A tryptophan in a loop between strands marks this site on a Pseudomonadota protein of the MmcQ/YjbR DNA-binding family. The binder is a 93-residue miniprotein. Nothing here was measured: the structures and all effects on binding are computational predictions.

Target: MARPRPAPDFEPQRALAAALPGATEDIKWGADLVYSVGGKMFCVFLLEAGRAATCSFKVDDERFLELTGVPGVIPAPYLARAKWVQVGRVHGLAGADLDALVRSSHALVASRLTKKLQRDIGISTGETTRPCRPAAEPGPHGERTVKA

Starting binder: GPPRLGFLASQEGLSFEVVGAIIRARLRFALREAQRELAEAIERGDPEAVAKYRAQEALAREFLDRASALIERGENPPEVVEEYMMRVLESDQ

A model of the two together, with the target as the first chain:
Amino acid sequence: MARPRPAPDFEPQRALAAALPGATEDIKWGADLVYSVGGKMFCVFLLEAGRAATCSFKVDDERFLELTGVPGVIPAPYLARAKWVQVGRVHGLAGADLDALVRSSHALVASRLTKKLQRDIGISTGETTRPCRPAAEPGPHGERTVKA
Amino acid sequence: GPPRLGFLASQEGLSFEVVGAIIRARLRFALREAQRELAEAIERGDPEAVAKYRAQEALAREFLDRASALIERGENPPEVVEEYMMRVLESDQ
């Protein structure tokens, strides 16, 4: 008949982290699946029986208290001073919000890399005073008009 | 469920003795990982990897020694591990 379903895991967030620009993967300390950009960690999954049991990442300083007030979200062990949070399998975040937080962690960590490294990885701020647009992002419409 | 023994596992409700054992085990594992990676980097002749894994080995050794000394004195090591993790965040992985 019906088999018990496995508990929800963080596979969508793992796949997202793996796909972010410049992401590299490593297993550290035997059980932590670590994603880094420019050599600096931005997202860590605690593995239990080959599945991600938690998802940990850096958040904006200004959001730390708000986020750690959400059920199932705690200051990351040993990393609270750096404003990392840890999300358990039972938690109060919508999946889209969790995805946005993983993207935000990647951006926060990447922003500390040199501008040259950011360009080499394909990460662009888009707000420089110089005309600096990645060649890989032409608009599908070509040009834009300013009139409605 | 099973005990939460991963490095970033929550420590809520765990005794000093259990937390100390976890911390020491994870630092020992980090040291052994760095030693294995260093040996492999030397074998393949990759000087950038050698420098990285020597730094990781030295860091893990320093903090394993510090945590072990605290544990042997009956003292709580979590501040030492927090310092280790701050150093890890600043280091190349």
């Amino acid at each position: 008949m019906a088999r018990p379903r496995p508990a929800p895991d963080f596979e969508p967030q793992r796949a997202l982290a793996a796909a972010l620009p410049g992401a590299t993967e490593d297993i550290k300390w035997g059980a932590d699946l670590v994603y880094s950009v420019g050599g600096k960690m931005f997202c860590v999954f605690l593995l239990e029986a080959g599945r991600a049991a938690t998802c940990s990442f850096k958040v904006d300083d200004e959001r730390f208290l708000e986020l750690t007030g959400v059920p199932g979200v705690i200051p990351a062990p040993y990393l609270a001073r750096a404003k990392w949070v840890q999300v358990g399998r039972v938690h109060g975040l919508a999946g889209a919000d969790l995805d946005a937080l993983v993207r935000s962690s990647h951006a926060l960590v990447a922003s500390r890399l040199t501008k040259k490294l950011q360009r080499d990885i394909g990460i662009s701020t888009g707000e420089t005073t110089r005309p600096c647009r990645p060649a890989a992002e032409p608009g599908p419409h070509g040009e834009r008009t300013v009139k409605a | 469920g099973p005990p939460r023994l991963g490095f970033l596992a929550s420590q809520e409700g765990l005794s000093f003795e259990v937390v100390g054992a976890i911390i020491r085990a994870r630092l020992r594992f980090a040291l052994r990982e760095a030693q294995r990676e260093l040996a492999e980097a030397i074998e393949r002749g990759d000087p950038e990897a050698v420098a990285k894994y020597r730094a990781q080995e030295a860091l893990a050794r320093e903090f394993l020694d510090r945590a072990s000394a605290l544990i042997e004195r009956g003292e709580n090591p979590p501040e030492v591990v927090e310092e280790y993790m701050m150093r890890v965040l600043e280091s190349d992985q």

That tryptophan, the target's Trp29, is met by binder Phe7, Phe29, Tyr84, Met85 and Val88. The binder's third helix also covers target Tyr78 and Leu79, and its tail reaches target Lys28 and Lys40.

The first mutant, A9L/E33T/Q93E, scores far below the start. No reliable pose emerges, so only the old contacts offer clues. Binder Glu33 hydrogen-bonds to the backbone of target Trp29 and Gly30, which a shorter threonine may not reach, and binder Gln93 bonds to target Lys28.

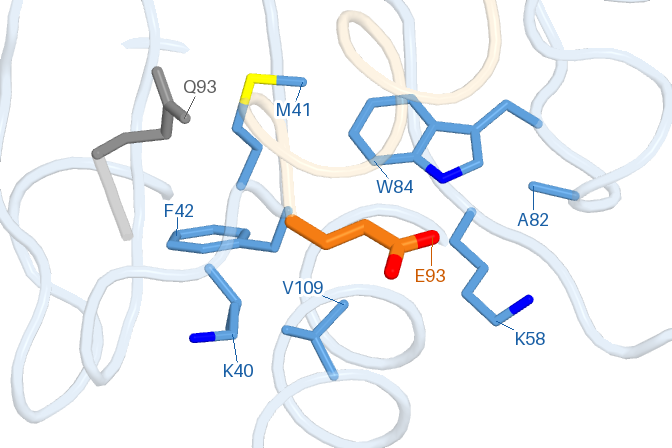
Q93E laid onto the earlier pose near target Lys40, Met41 and Trp84, with the old side chain gray, the new orange and the target blue. The close-ups each come from a single predicted structure, whose polar contacts are dashed; only those that persist from model to model count as bonds in the text.

With G6M/R26L/D92Q, predicted affinity falls steeply and the complex is uncertain. Binder Gly6 and Arg26 only graze the target, but Asp92 forms a salt bridge with target Lys40 that neutral glutamine cannot keep.

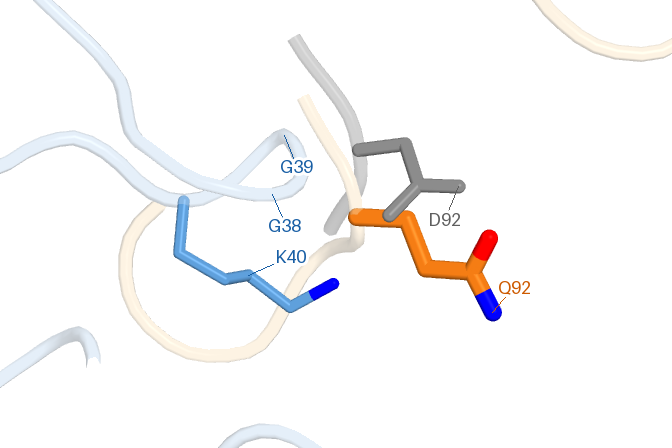
D92Q placed on the earlier pose beside target Gly38, Gly39 and Lys40.

F7E/L8M/F29T/L89G is predicted to impair binding severely, leaving no dependable pose. It removes both binder phenylalanines from target Trp29 and takes away the leucine lying against target Leu79 and Trp84, probably too much nonpolar surface to lose.

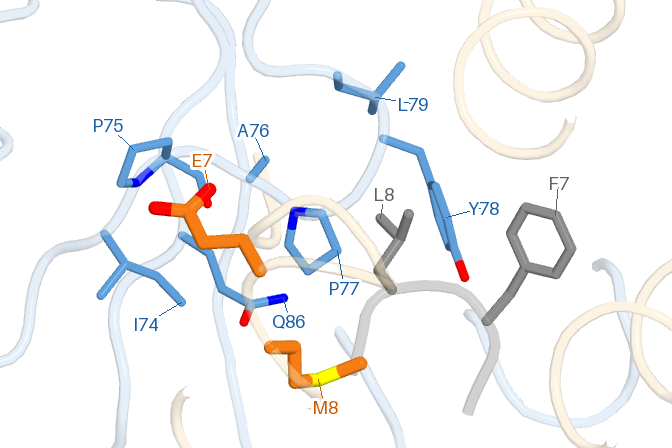
L8M and F7E overlaid on the earlier pose near target Pro77, Tyr78, Leu79 and Gln86.

E37K raises predicted affinity and gives the new working design. In the binder's first helix, Glu37 had no lasting contact, whereas lysine forms a salt bridge with target Asp26. That pairing apparently outweighs the nearby like charge of target Lys28 and the loss of binder Phe7's contact with target Tyr78.

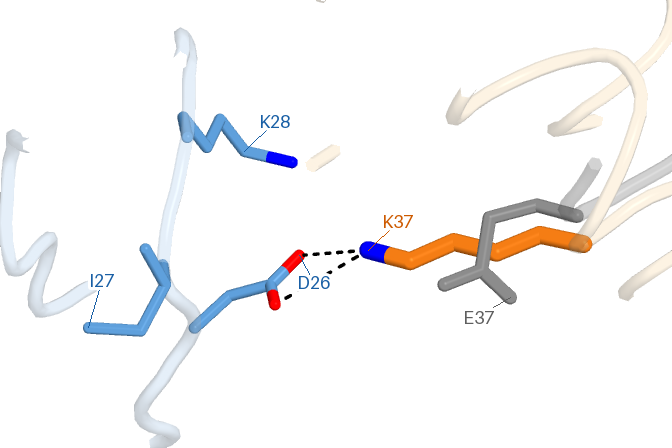
E37K with target Asp26, Ile27 and Lys28.

E82R scores far below the working design. In the binder's third helix, Glu82 lightly touched target Tyr78 and Arg81; arginine settles against Tyr78, while binder Gln93 stops packing on target Lys28. A positive charge near target Arg81 may be unwelcome, though the contacts hardly explain so large a drop.

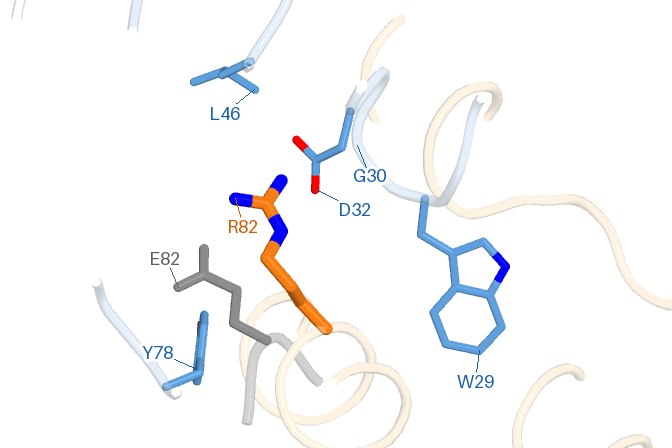
E82R, with the old binder laid onto the new pose, and target Trp29, Asp32 and Tyr78.

F7M/S10Y/Q11G, in the binder's N-terminal loop, is predicted to improve binding and is carried forward. Flexible Met7 reaches both target Trp29 and Tyr78. Where serine only brushed target Pro77, Tyr10 lies against it and Ile74, and hydrogen-bonds to the Pro75 backbone. Binder Leu8 gains a backbone bond to target Asp32. Gly11 gives up glutamine's bond to target Tyr78, and binder Arg26 lets go of Trp29. The gain can be credited only to the set as a whole.

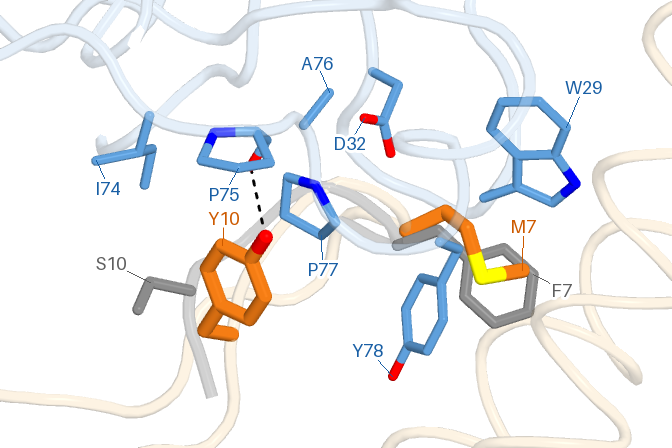
F7M and S10Y among target Trp29, Asp32, Ile74, Pro75, Pro77 and Tyr78.

Predicted affinity is much lower for L8M/A30D/V88I/L89K, which cannot be placed with confidence. On the old pose, Lys89 would bring a charge against target Leu79 and Trp84, and Asp30 another beside target Trp29. Either could be costly.

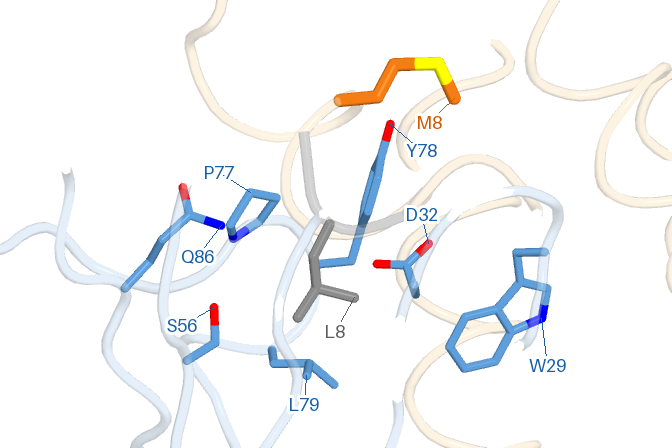
L8M set on the earlier pose near target Asp32, Leu79 and Gln86.

A9P/Y10F/E82D/E90I also scores far lower, without a trustworthy pose. Phe10 lacks the hydroxyl that could bond to target Pro75, Asp82 has less reach toward target Tyr78, and Pro9 may distort the binder loop beside Leu8's backbone bonds.

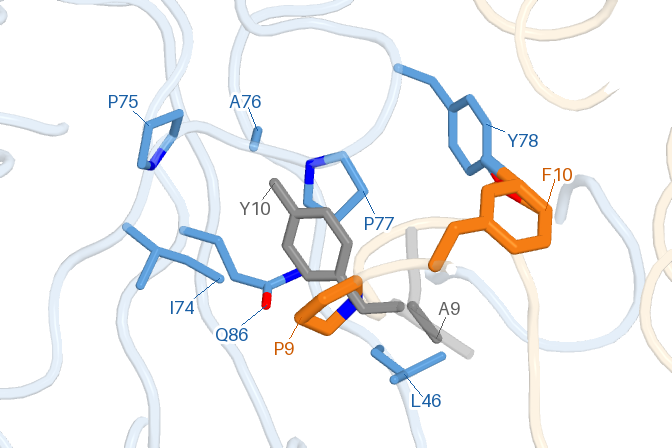
Y10F and A9P near target Leu46, Ile74, Pro75 and Pro77.

L8M/Y10P/F29Y/P78D scores above the working design and replaces it. Met8 keeps leucine's packing on target Val44 and Leu79 and its backbone bonds to Asp32 and Gln86, so it probably was not what hurt the earlier mutants carrying it. Pro10 retains only the contact with target Pro77, suggesting that tyrosine's hydrogen bond is dispensable. Binder Tyr29 extends the ring's contacts to target Lys28, while Asp78, like the proline before it, scarcely meets the target. Binder Ala9 now rests on target Leu46, and Arg26 returns to Trp29.

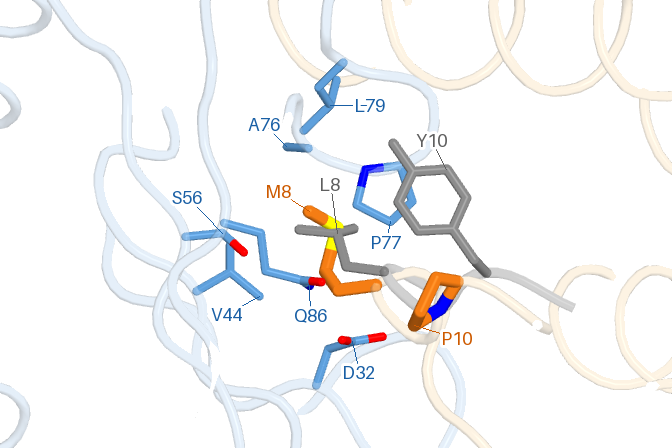
L8M and Y10P with target Asp32, Val44, Pro77, Leu79 and Gln86.

For L5Y/R26G/Y29W, predicted affinity falls. The larger ring at binder position 29 adds target Ile27, and Met8 picks up target Trp29, but Gly26 gives up arginine's packing there and Met7 leaves target Tyr78. Tyr5 stays peripheral. Glycine may also weaken the first helix.

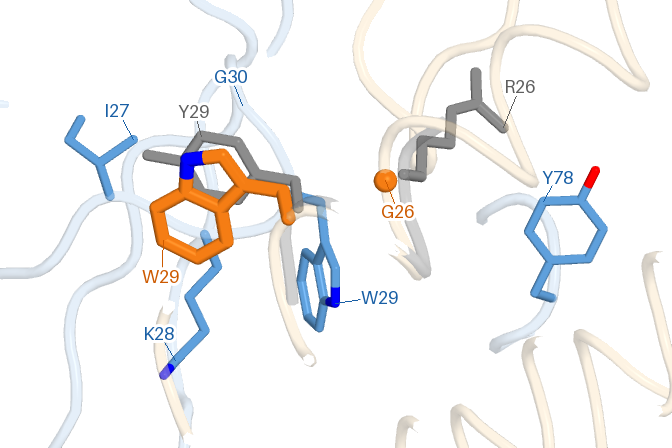
Y29W and R26G beside target Ile27, Lys28, Trp29 and Gly30.

P10S/Y29F/D78Y/M86R is predicted to impair binding greatly, and no firm pose is found. Ser10 and Phe29 both served in earlier working designs, so suspicion falls more on Tyr78 and Arg86 in the binder. The arginine puts a charge where methionine covered target Leu79 and Ala82.

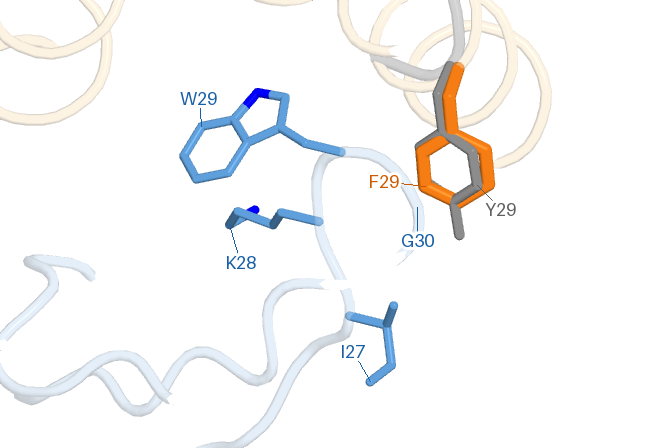
Y29F laid onto the earlier pose by target Lys28, Trp29 and Gly30.

A30L alone sends predicted affinity sharply down. Leucine presses on target Trp29, which alanine only skimmed, but binder Met7, Met8 and Tyr29 lose their packing on target Tyr78, Val44 and Lys28, respectively. The extra bulk seems to wedge the interface apart.

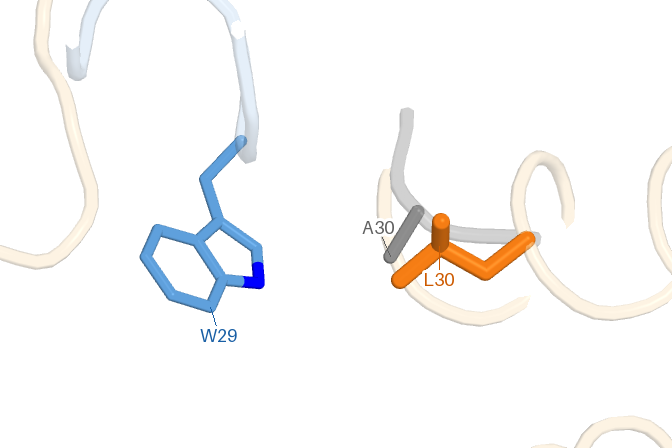
A30L next to target Trp29.

Predicted affinity is lower with Y84F. Binder Tyr84 both hydrogen-bonds to target Trp29 and packs against it; phenylalanine hardly reaches it, and binder Ala9 slips off target Leu46. The hydroxyl appears to hold the ring in place.

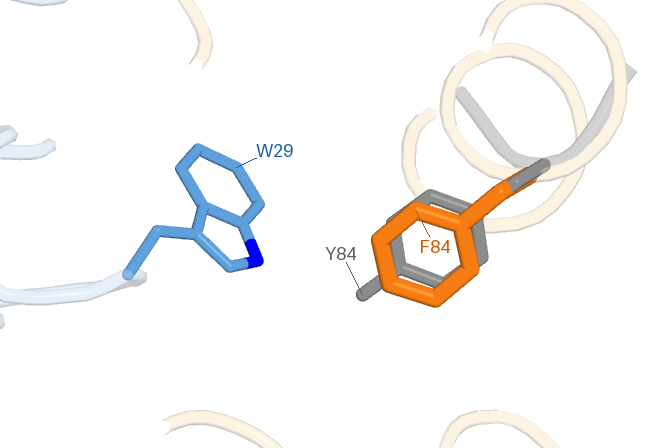
Y84F next to target Trp29.

R4N/G6V/M8Q/L89Y scores far below the working design. Asn4 remains marginal, Val6 meets target Asp32, and Tyr89 adds target Ala82. However, polar Gln8 moves to target Pro77, abandoning methionine's nonpolar contacts and the backbone bonds, and binder Met86 leaves target Leu79. Those losses plausibly dominate.

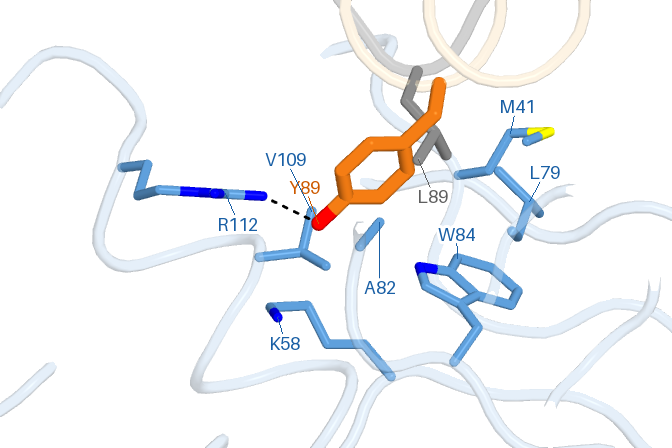
L89Y among target Met41, Leu79, Ala82 and Trp84.

G6A/M8S/Y84A brings a large fall in predicted affinity. Ala6 makes little contact, Ser8 loses the packing and backbone bonds of Met8, and Ala84 no longer holds target Trp29. A new bond from binder Asp78 to target Tyr78 seems poor compensation.

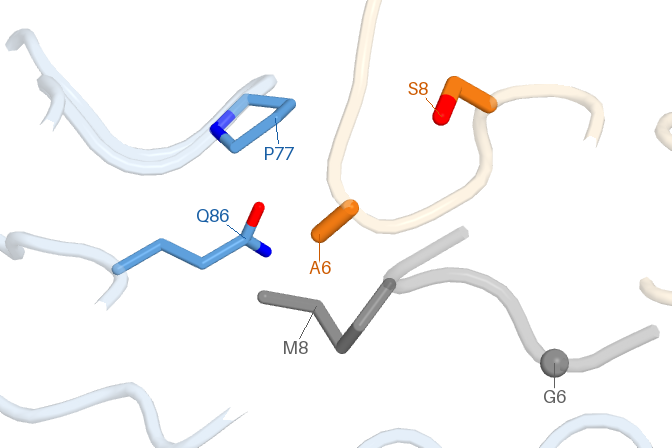
M8S and G6A, with the old binder laid onto the new pose, near target Pro77 and Gln86.

G6R/Y29Q/V81N/L89M is predicted to impair binding heavily. Arg6 forms a salt bridge with target Glu48, Met89 adds target Met41, and Asn81 still touches target Tyr78. But Gln29 keeps only target Trp29 of the tyrosine's partners, and the binder loop loses backbone bonds from Met7 to target Asp32 and from Met8 to Gln86, perhaps pulled aside by the arginine.

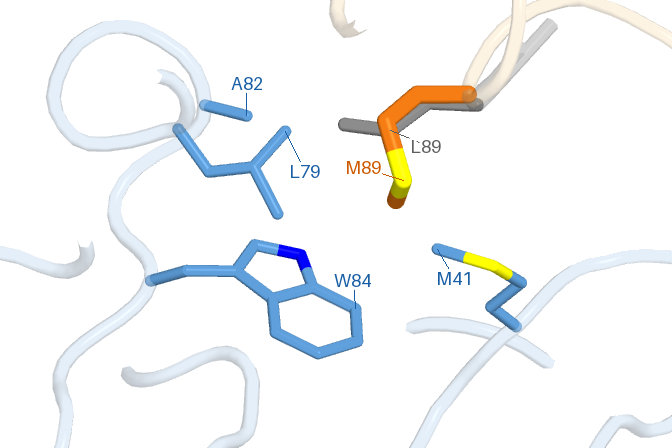
L89M with target Met41, Leu79, Ala82 and Trp84.

The best design therefore carries E37K, F7M/S10Y/Q11G and L8M/Y10P/F29Y/P78D, with proline superseding tyrosine at position 10. It scores far above the start, and its modelled interface is confident.

Final binder: GPPRLGMMAPGEGLSFEVVGAIIRARLRYALREAQRKLAEAIERGDPEAVAKYRAQEALAREFLDRASALIERGENPDEVVEEYMMRVLESDQ

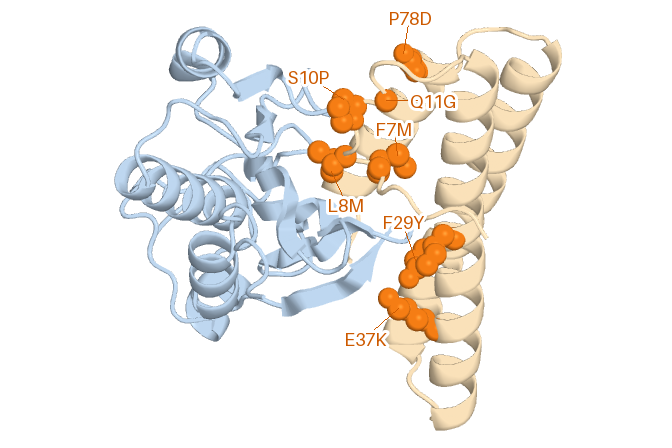
The final complex, target pale blue and binder pale orange, with side chains that differ from the start as orange spheres.

The predictions favor a binder that surrounds target Trp29 closely without crowding it: methionine at 7, an aromatic ring at 29, a small residue at 30 and tyrosine, with its hydroxyl, at 84. Position 8 suits leucine or methionine against target Val44 and Leu79, with the loop's backbone bonded to target Asp32 and Gln86. Nonpolar Val81, Met85, Met86, Val88 and Leu89 on the binder cover the target patch running from Tyr78 and Leu79 to Met41 and Trp84. Around the edge, the model favors Lys37 opposite target Asp26, and the best design retains Asp92 opposite target Lys40.

The clearest things to avoid are leucine at 30, arginine at 82 and loss of the hydroxyl at 84, each modelled alone. Polar residues at 8 and charges on the nonpolar face of the third helix also look unfavorable, though they appear only alongside other changes.